Scientist: How does a nanobody grip a site made mostly of loops, where acidic side chains and exposed backbone lie among scattered hydrophobic groups? The target is an EVE domain-containing protein from a Planctomycetota bacterium.

Target sequence: MAEKNHWLFKQEPESFGWKHLVADGSTWWDGVENALACKHLQAIRPHDLIFLYHTGKEKAVVGEMRALSGPAVPPKALAGSKPTVEVAPIRLLPRPVSLAEIKADPLLAGWDLVRLPRLSVLPVSPEQWNRIWELANSNG

Starting nanobody: QVQLVESGGALVQPGGSLRLSCAASGFTISGNNMRWYRQAPGKEREWVAGMRGKTGSTSYEDSVKGRFTISRDDARNTVYLQMNSLKPEDTAVYYCNVKIDRTYWGQGTQVTVSS

This is the structural model for those sequences.
Amino acid sequence: MAEKNHWLFKQEPESFGWKHLVADGSTWWDGVENALACKHLQAIRPHDLIFLYHTGKEKAVVGEMRALSGPAVPPKALAGSKPTVEVAPIRLLPRPVSLAEIKADPLLAGWDLVRLPRLSVLPVSPEQWNRIWELANSNG
Amino acid sequence: QVQLVESGGALVQPGGSLRLSCAASGFTISGNNMRWYRQAPGKEREWVAGMRGKTGSTSYEDSVKGRFTISRDDARNTVYLQMNSLKPEDTAVYYCNVKIDRTYWGQGTQVTVSS
């Protein structure tokens, strides 16, 4: 059975990225509209690990976050709001791992990050997770 | 309904000071993380300062540290940005926002720093 305990979230960093998440301490993850991304979001459990991927000019995995909750409606959310997850930052990667590196890597080329560029919440396999950390600990 | 209304933007000379206000309605600012952003013409919107709702802890973009101060008045449900030692590169439309179930933005207030 494939394990899906690890995830990746995409975010445009100018409006909200790693530094803003650290400044806030935690956040309820918003802006997820795509049906598949919403389905992935609903599968997250407390303590799952999540890469933060900065879109835009950066186009890189930059840091690691932790799920503080499973799917839940944020306190005082408007009626009819969809469940989401609360996340907190753990640490930056030793260096960012770029989309270009990921596309060039044979172990990562089949990953939904590469194949589904518009998908903003996606699973990361144990092999993919480990490979990103290997790249982050090496000189690109 | 959640609303944020910024005010206090003006034309000011370099070295001057301004205080911006962000009046909130439809939620209480205590307990919610409040933030200021700015957007210069032709540039992407950038974060300037934030305040954690529960603790009141503040954080600032490096270029404004020591010059800008975020604060709040819970009785008036208003967040402030005190801007001192203003520079031409501070020229921008300033926005406040809050993330609750989604991100809510104000309309912005124009700050122009020019001699």

Colleague: It has to satisfy the polar groups it covers while fitting against the greasy ones. All structures and outcomes here come from computation, with no affinity measured. Numbering runs sequentially along each chain, without an antibody scheme. Each mutant is compared with the template, the best design up to that point.

Scientist: Take lysine 99 to arginine, in the binder's CDR3. The lysine rests on target Phe16 and forms a salt bridge with target Asp30.

Colleague: The prediction is essentially level, so the lysine stays. Arginine keeps those contacts and adds a hydrogen bond to target Thr27. Either long, positive side chain seems to serve.

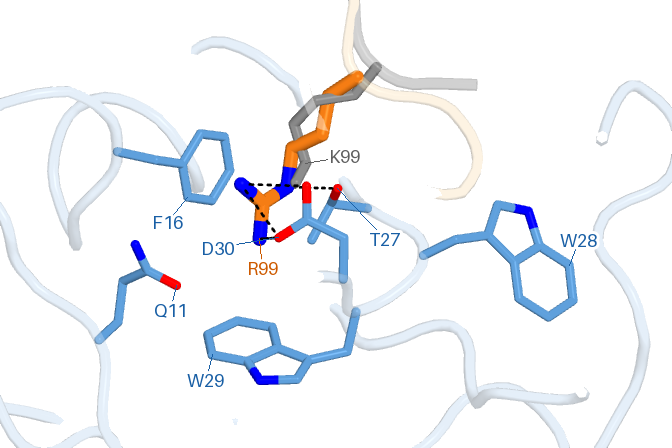
Lysine 99 to arginine near target Phe16, Thr27 and Asp30, with the old side chain gray, the new one orange and target residues blue. Each close-up shows one of several predicted models, with close polar atoms joined by dashes; the description keeps to bonds found in a majority of the models.

Scientist: What about arginine 35 to methionine? This CDR1 arginine pairs with target Asp24.

Colleague: That mutant comes out behind in the prediction and is dropped. The model cannot place it confidently. Methionine offers length without charge, so losing the salt bridge is the likely cost.

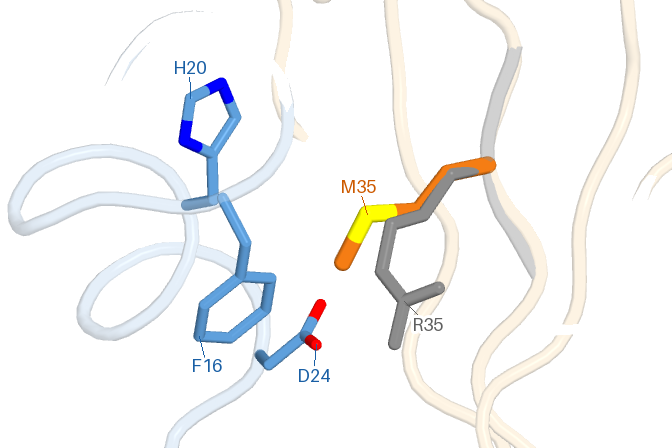
Arginine 35 to methionine, overlaid on the earlier design's pose, near target Phe16, His20 and Asp24.

Scientist: In CDR2, Arg52 hydrogen-bonds to the backbone of target Val22 and Ala23 and leans on Asp24. What does arginine 52 to glutamine do?

Colleague: It is predicted to bind more tightly and becomes the template. Glutamine gives up the Val22 bond but keeps the other contacts. Elsewhere, binder Ser30 bonds to target Lys76, binder Asn33 to the target Ser26 backbone, and binder Arg35 meets target Phe16. A shorter polar side chain may let neighboring loops settle closer.

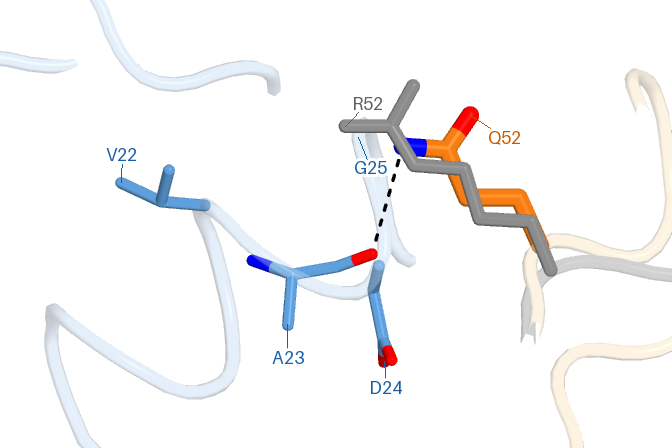
Arginine 52 to glutamine beside target Val22, Ala23 and Asp24.

Scientist: And aspartate 101 to phenylalanine? This CDR3 aspartate sits against target Ser81 and hydrogen-bonds to it.

Colleague: It is far less likely to bind, by the model, so Asp101 remains. No reliable pose emerges. The ring cannot make that hydrogen bond and may be too bulky.

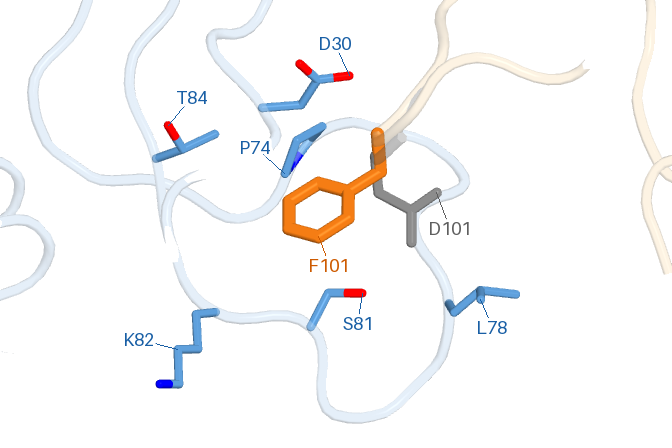
Aspartate 101 to phenylalanine near target Asp30, Ser81, Lys82 and Thr84.

Scientist: Consider glutamine 52 to phenylalanine, where the binder's amide bonds to the target Ala23 backbone and lies against Asp24.

Colleague: This one falls far behind in the prediction, and the template keeps glutamine. Its placement is uncertain. Arginine and glutamine are both flexible and can donate a hydrogen bond to backbone, which a rigid hydrocarbon ring cannot. That probably explains the difference.

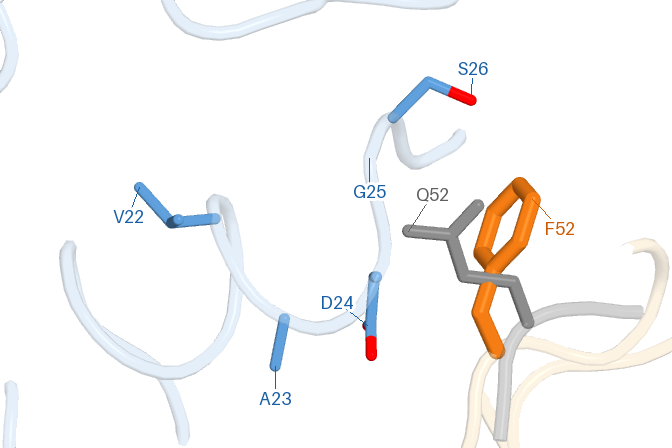
Glutamine 52 to phenylalanine near target Ala23, Asp24 and Gly25.

Scientist: Asn33, in CDR1, touches target Asp24 and bonds to the backbone there and at Ser26. How does asparagine 33 to aspartate fare?

Colleague: It is predicted to bind much more weakly and is set aside. The model finds no convincing arrangement. The shape barely changes, but a hydrogen-bond donor disappears and a negative charge arrives beside target Asp24, which presumably repels it.

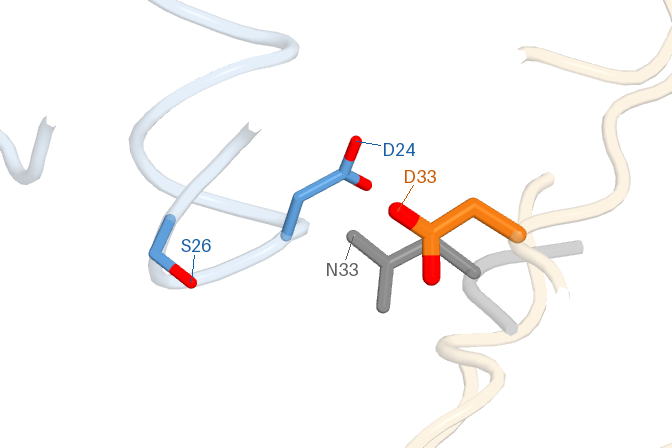
Asparagine 33 to aspartate beside target Asp24 and Ser26.

Scientist: What happens with aspartate 101 to tyrosine, at the binder's hydrogen bond to target Ser81?

Colleague: By the model, binding becomes far less likely, and the aspartate is retained. There is no trustworthy pose. A hydroxyl on the ring evidently cannot stand in for a short carboxylate.

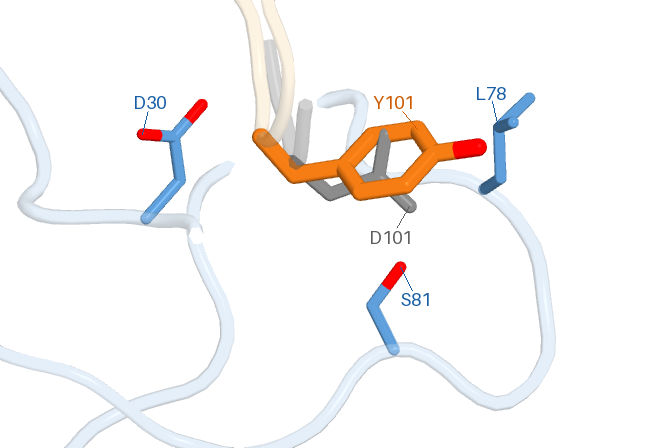
Aspartate 101 to tyrosine near target Asp30, Leu78 and Ser81.

Scientist: Gly26, in CDR1, only grazes target Leu78. How about glycine 26 to asparagine?

Colleague: It comes out about even in the prediction, leaving the template unchanged. The asparagine finds no lasting partner, although binder Asp101 gains contact with target Ala77. This position appears to lie at the rim.

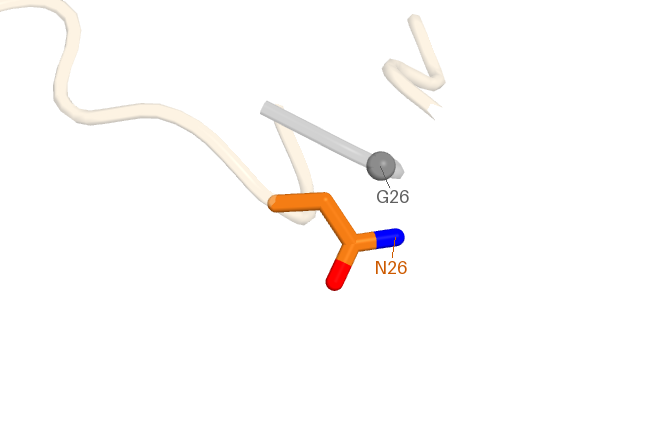
Glycine 26 to asparagine, with no target residue near enough to draw.

Scientist: Then asparagine 33 to leucine, where the binder's amide bonds to the backbone of target Asp24 and Ser26?

Colleague: The prediction puts it far behind, so asparagine stays. The mutant cannot be positioned with confidence. Leucine is similar in size and uncharged, so together with the aspartate result, this suggests that the amide's hydrogen bonding matters.

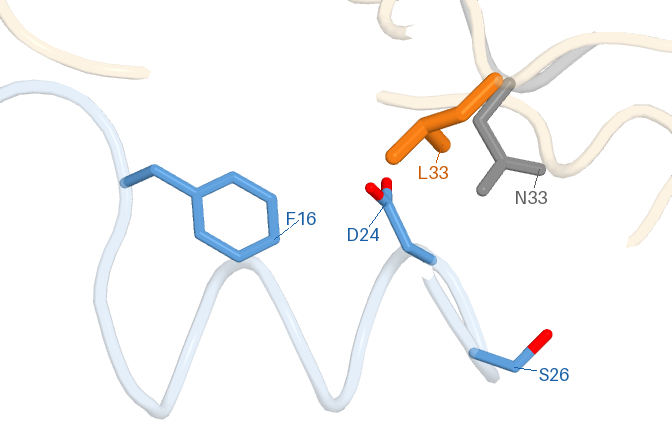
Asparagine 33 to leucine, overlaid on the earlier design's pose, near target Phe16, Asp24 and Ser26.

Scientist: At the end of CDR3, Tyr104 lies against target Leu78. What of tyrosine 104 to phenylalanine?

Colleague: It is about as likely to bind, by the model, and is not adopted. The ring still meets Leu78, while binder Asp101 picks up contacts with target Pro74 and Ala77. The hydroxyl seems dispensable.

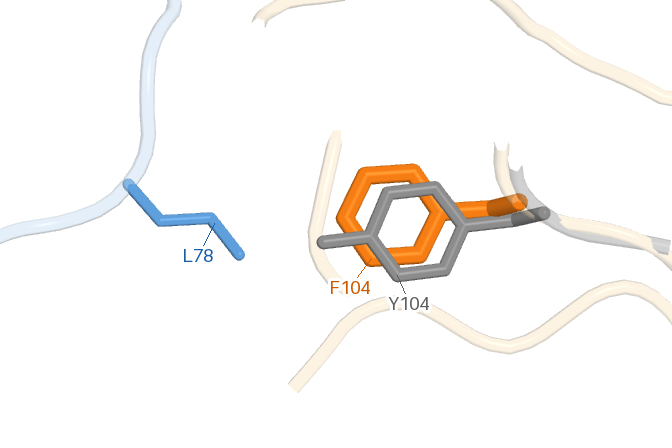
Tyrosine 104 to phenylalanine beside target Leu78.

Scientist: And glycine 26 to alanine, where the binder brushes target Leu78?

Colleague: Predicted binding hardly moves, so glycine remains. Alanine makes no steady contact, and binder Asp101 again touches target Ala77. Like asparagine, it apparently has nothing to grip.

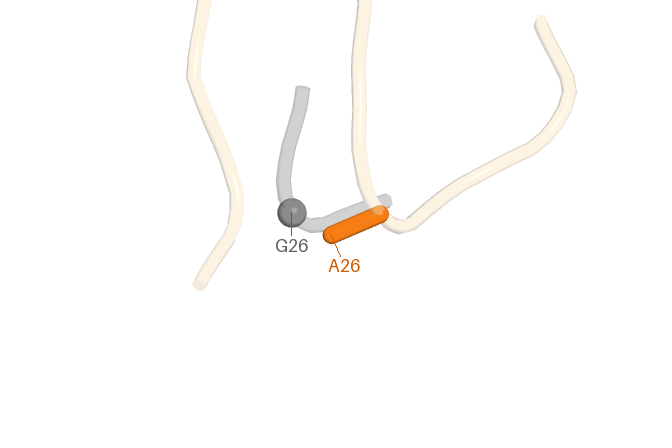
Glycine 26 to alanine, with no target residue within drawing range.

Scientist: Ile100, in CDR3, makes a hydrophobic contact with target Ala77. What does isoleucine 100 to aspartate give?

Colleague: It comes out far ahead in the prediction and is the new template. Asp100 nestles against target Pro74 and Leu78 and hydrogen-bonds to Ser81. Binder Asp101 releases Ser81's hydrogen bond, pairs backbone to backbone with target Gly31, bonds to the Lys82 backbone and touches Thr84. The binder's Ser30 bond to target Lys76 and its Arg35 contact with target Phe16 are lost. The likely gain is a reseated CDR3, with Asp100 taking over Ser81 and freeing its neighbor for other partners.

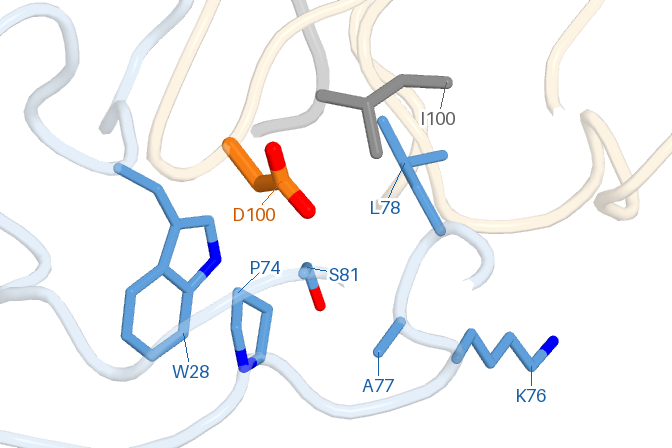
Isoleucine 100 to aspartate among target Pro74, Ala77, Leu78 and Ser81.

Scientist: On this template, binder Tyr104 still rests on target Leu78. How does tyrosine 104 to phenylalanine fare here?

Colleague: Here it is predicted to bind more tightly, and it joins the template. The ring stays on Leu78. Binder Lys99 now touches target Thr27, while binder Asp100 and Arg102 bond to the backbone of target Leu78 and Gly80, respectively. Removing the hydroxyl may help the reseated loop fit. A replacement's value can depend on its neighbors.

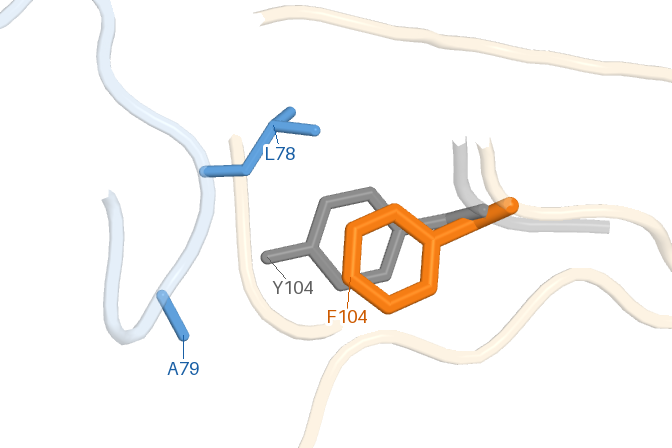
Tyrosine 104 to phenylalanine near target Leu78 and Ala79.

Scientist: Binder Asp101 now bonds to the backbone of target Gly31 and Lys82, fitting against Ser81, Lys82 and Thr84. What about aspartate 101 to asparagine?

Colleague: That mutant is much less likely to bind, by the model, and is discarded. Asparagine keeps the packing and the Lys82 bond but loses the Gly31 pairing. Binder Asn32, Lys99 and Arg102 also lose contacts with target Lys76, Thr27 and Gly80, respectively. Since the size is nearly unchanged, the carboxylate itself probably holds the loop in place.

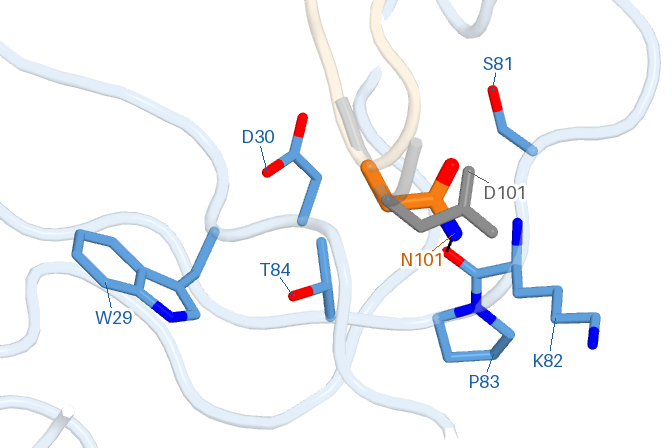
Aspartate 101 to asparagine near target Ser81, Lys82 and Thr84.

Scientist: And aspartate 101 to tyrosine in this setting, with the aspartate between target Gly31 and the Ser81 to Thr84 stretch?

Colleague: Predicted binding is far weaker, so aspartate stays. Tyrosine touches Ser81 and Lys82 but loses the hydrogen bonds and the Thr84 contact. Binder Arg35 regains target Phe16, while binder Asn32, Val98 and Lys99 slip from target Lys76, Leu78 and Thr27. Every replacement here points toward a need for a small, negative side chain.

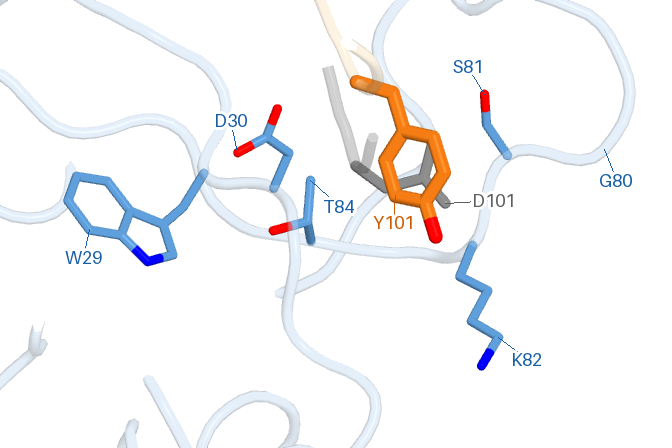
Aspartate 101 to tyrosine near target Asp30, Ser81, Lys82 and Thr84.

Scientist: Thr103, in CDR3, hydrogen-bonds to target Asp30. What does threonine 103 to histidine do?

Colleague: It ends up far behind in the prediction, and threonine is kept. Histidine touches target Phe16 instead of bonding to Asp30, and binder Asn32 loses its bond to target Lys76. The ring probably cannot reproduce the short hydroxyl's geometry.

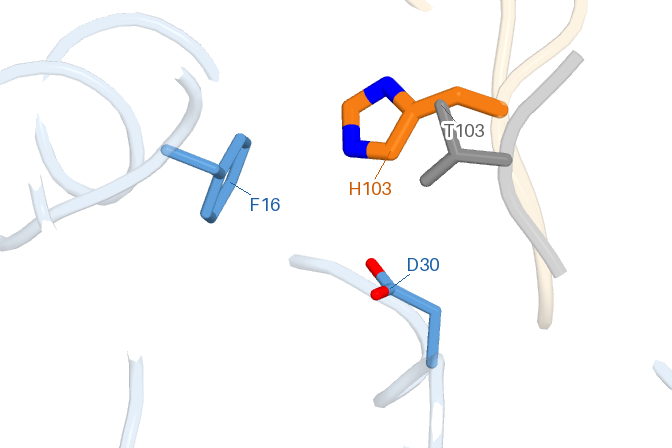
Threonine 103 to histidine near target Phe16 and Asp30.

Scientist: Which design is best overall?

Colleague: The one combining arginine 52 to glutamine, isoleucine 100 to aspartate and tyrosine 104 to phenylalanine. It comes out far ahead of the start in the prediction, with a confidently modelled interface.

Final nanobody: QVQLVESGGALVQPGGSLRLSCAASGFTISGNNMRWYRQAPGKEREWVAGMQGKTGSTSYEDSVKGRFTISRDDARNTVYLQMNSLKPEDTAVYYCNVKDDRTFWGQGTQVTVSS

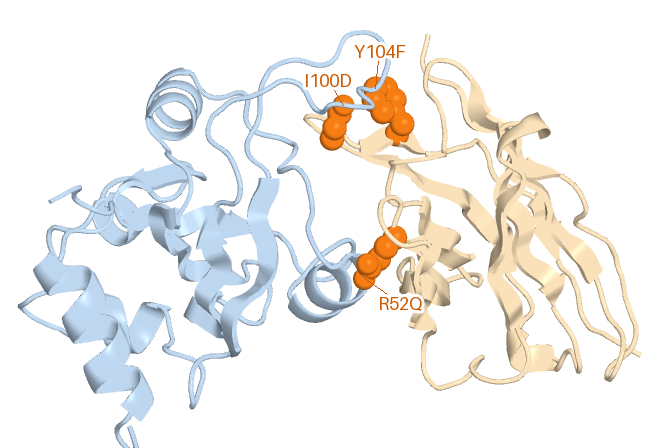
The whole final complex, with the target pale blue, the binder pale orange and side chains that differ from the start as orange spheres.

Scientist: So what does this target want from a binder?

Colleague: Around target Ala23 to Ser26, the predictions favor a positive charge at binder position 35 and neutral amides at 33 and 52. At target Asp30, they favor a long, positive side chain at 99 and threonine's small hydroxyl at 103. For the target's Pro74 to Thr84 stretch, they favor aspartates at 100 and 101, with phenylalanine at 104 against Leu78. Position 26 tolerates small replacements without gain. The binder's Tyr37 and Trp47 touch target Ser15 and His20, and its Lys54 pairs with target Glu86, but those positions are untested.

By the model, the things to avoid are an acid or a hydrophobe at 33, losing the charge at 35 or 101, and rings at 52, 101 or 103, where polar side chains make closely fitted hydrogen bonds.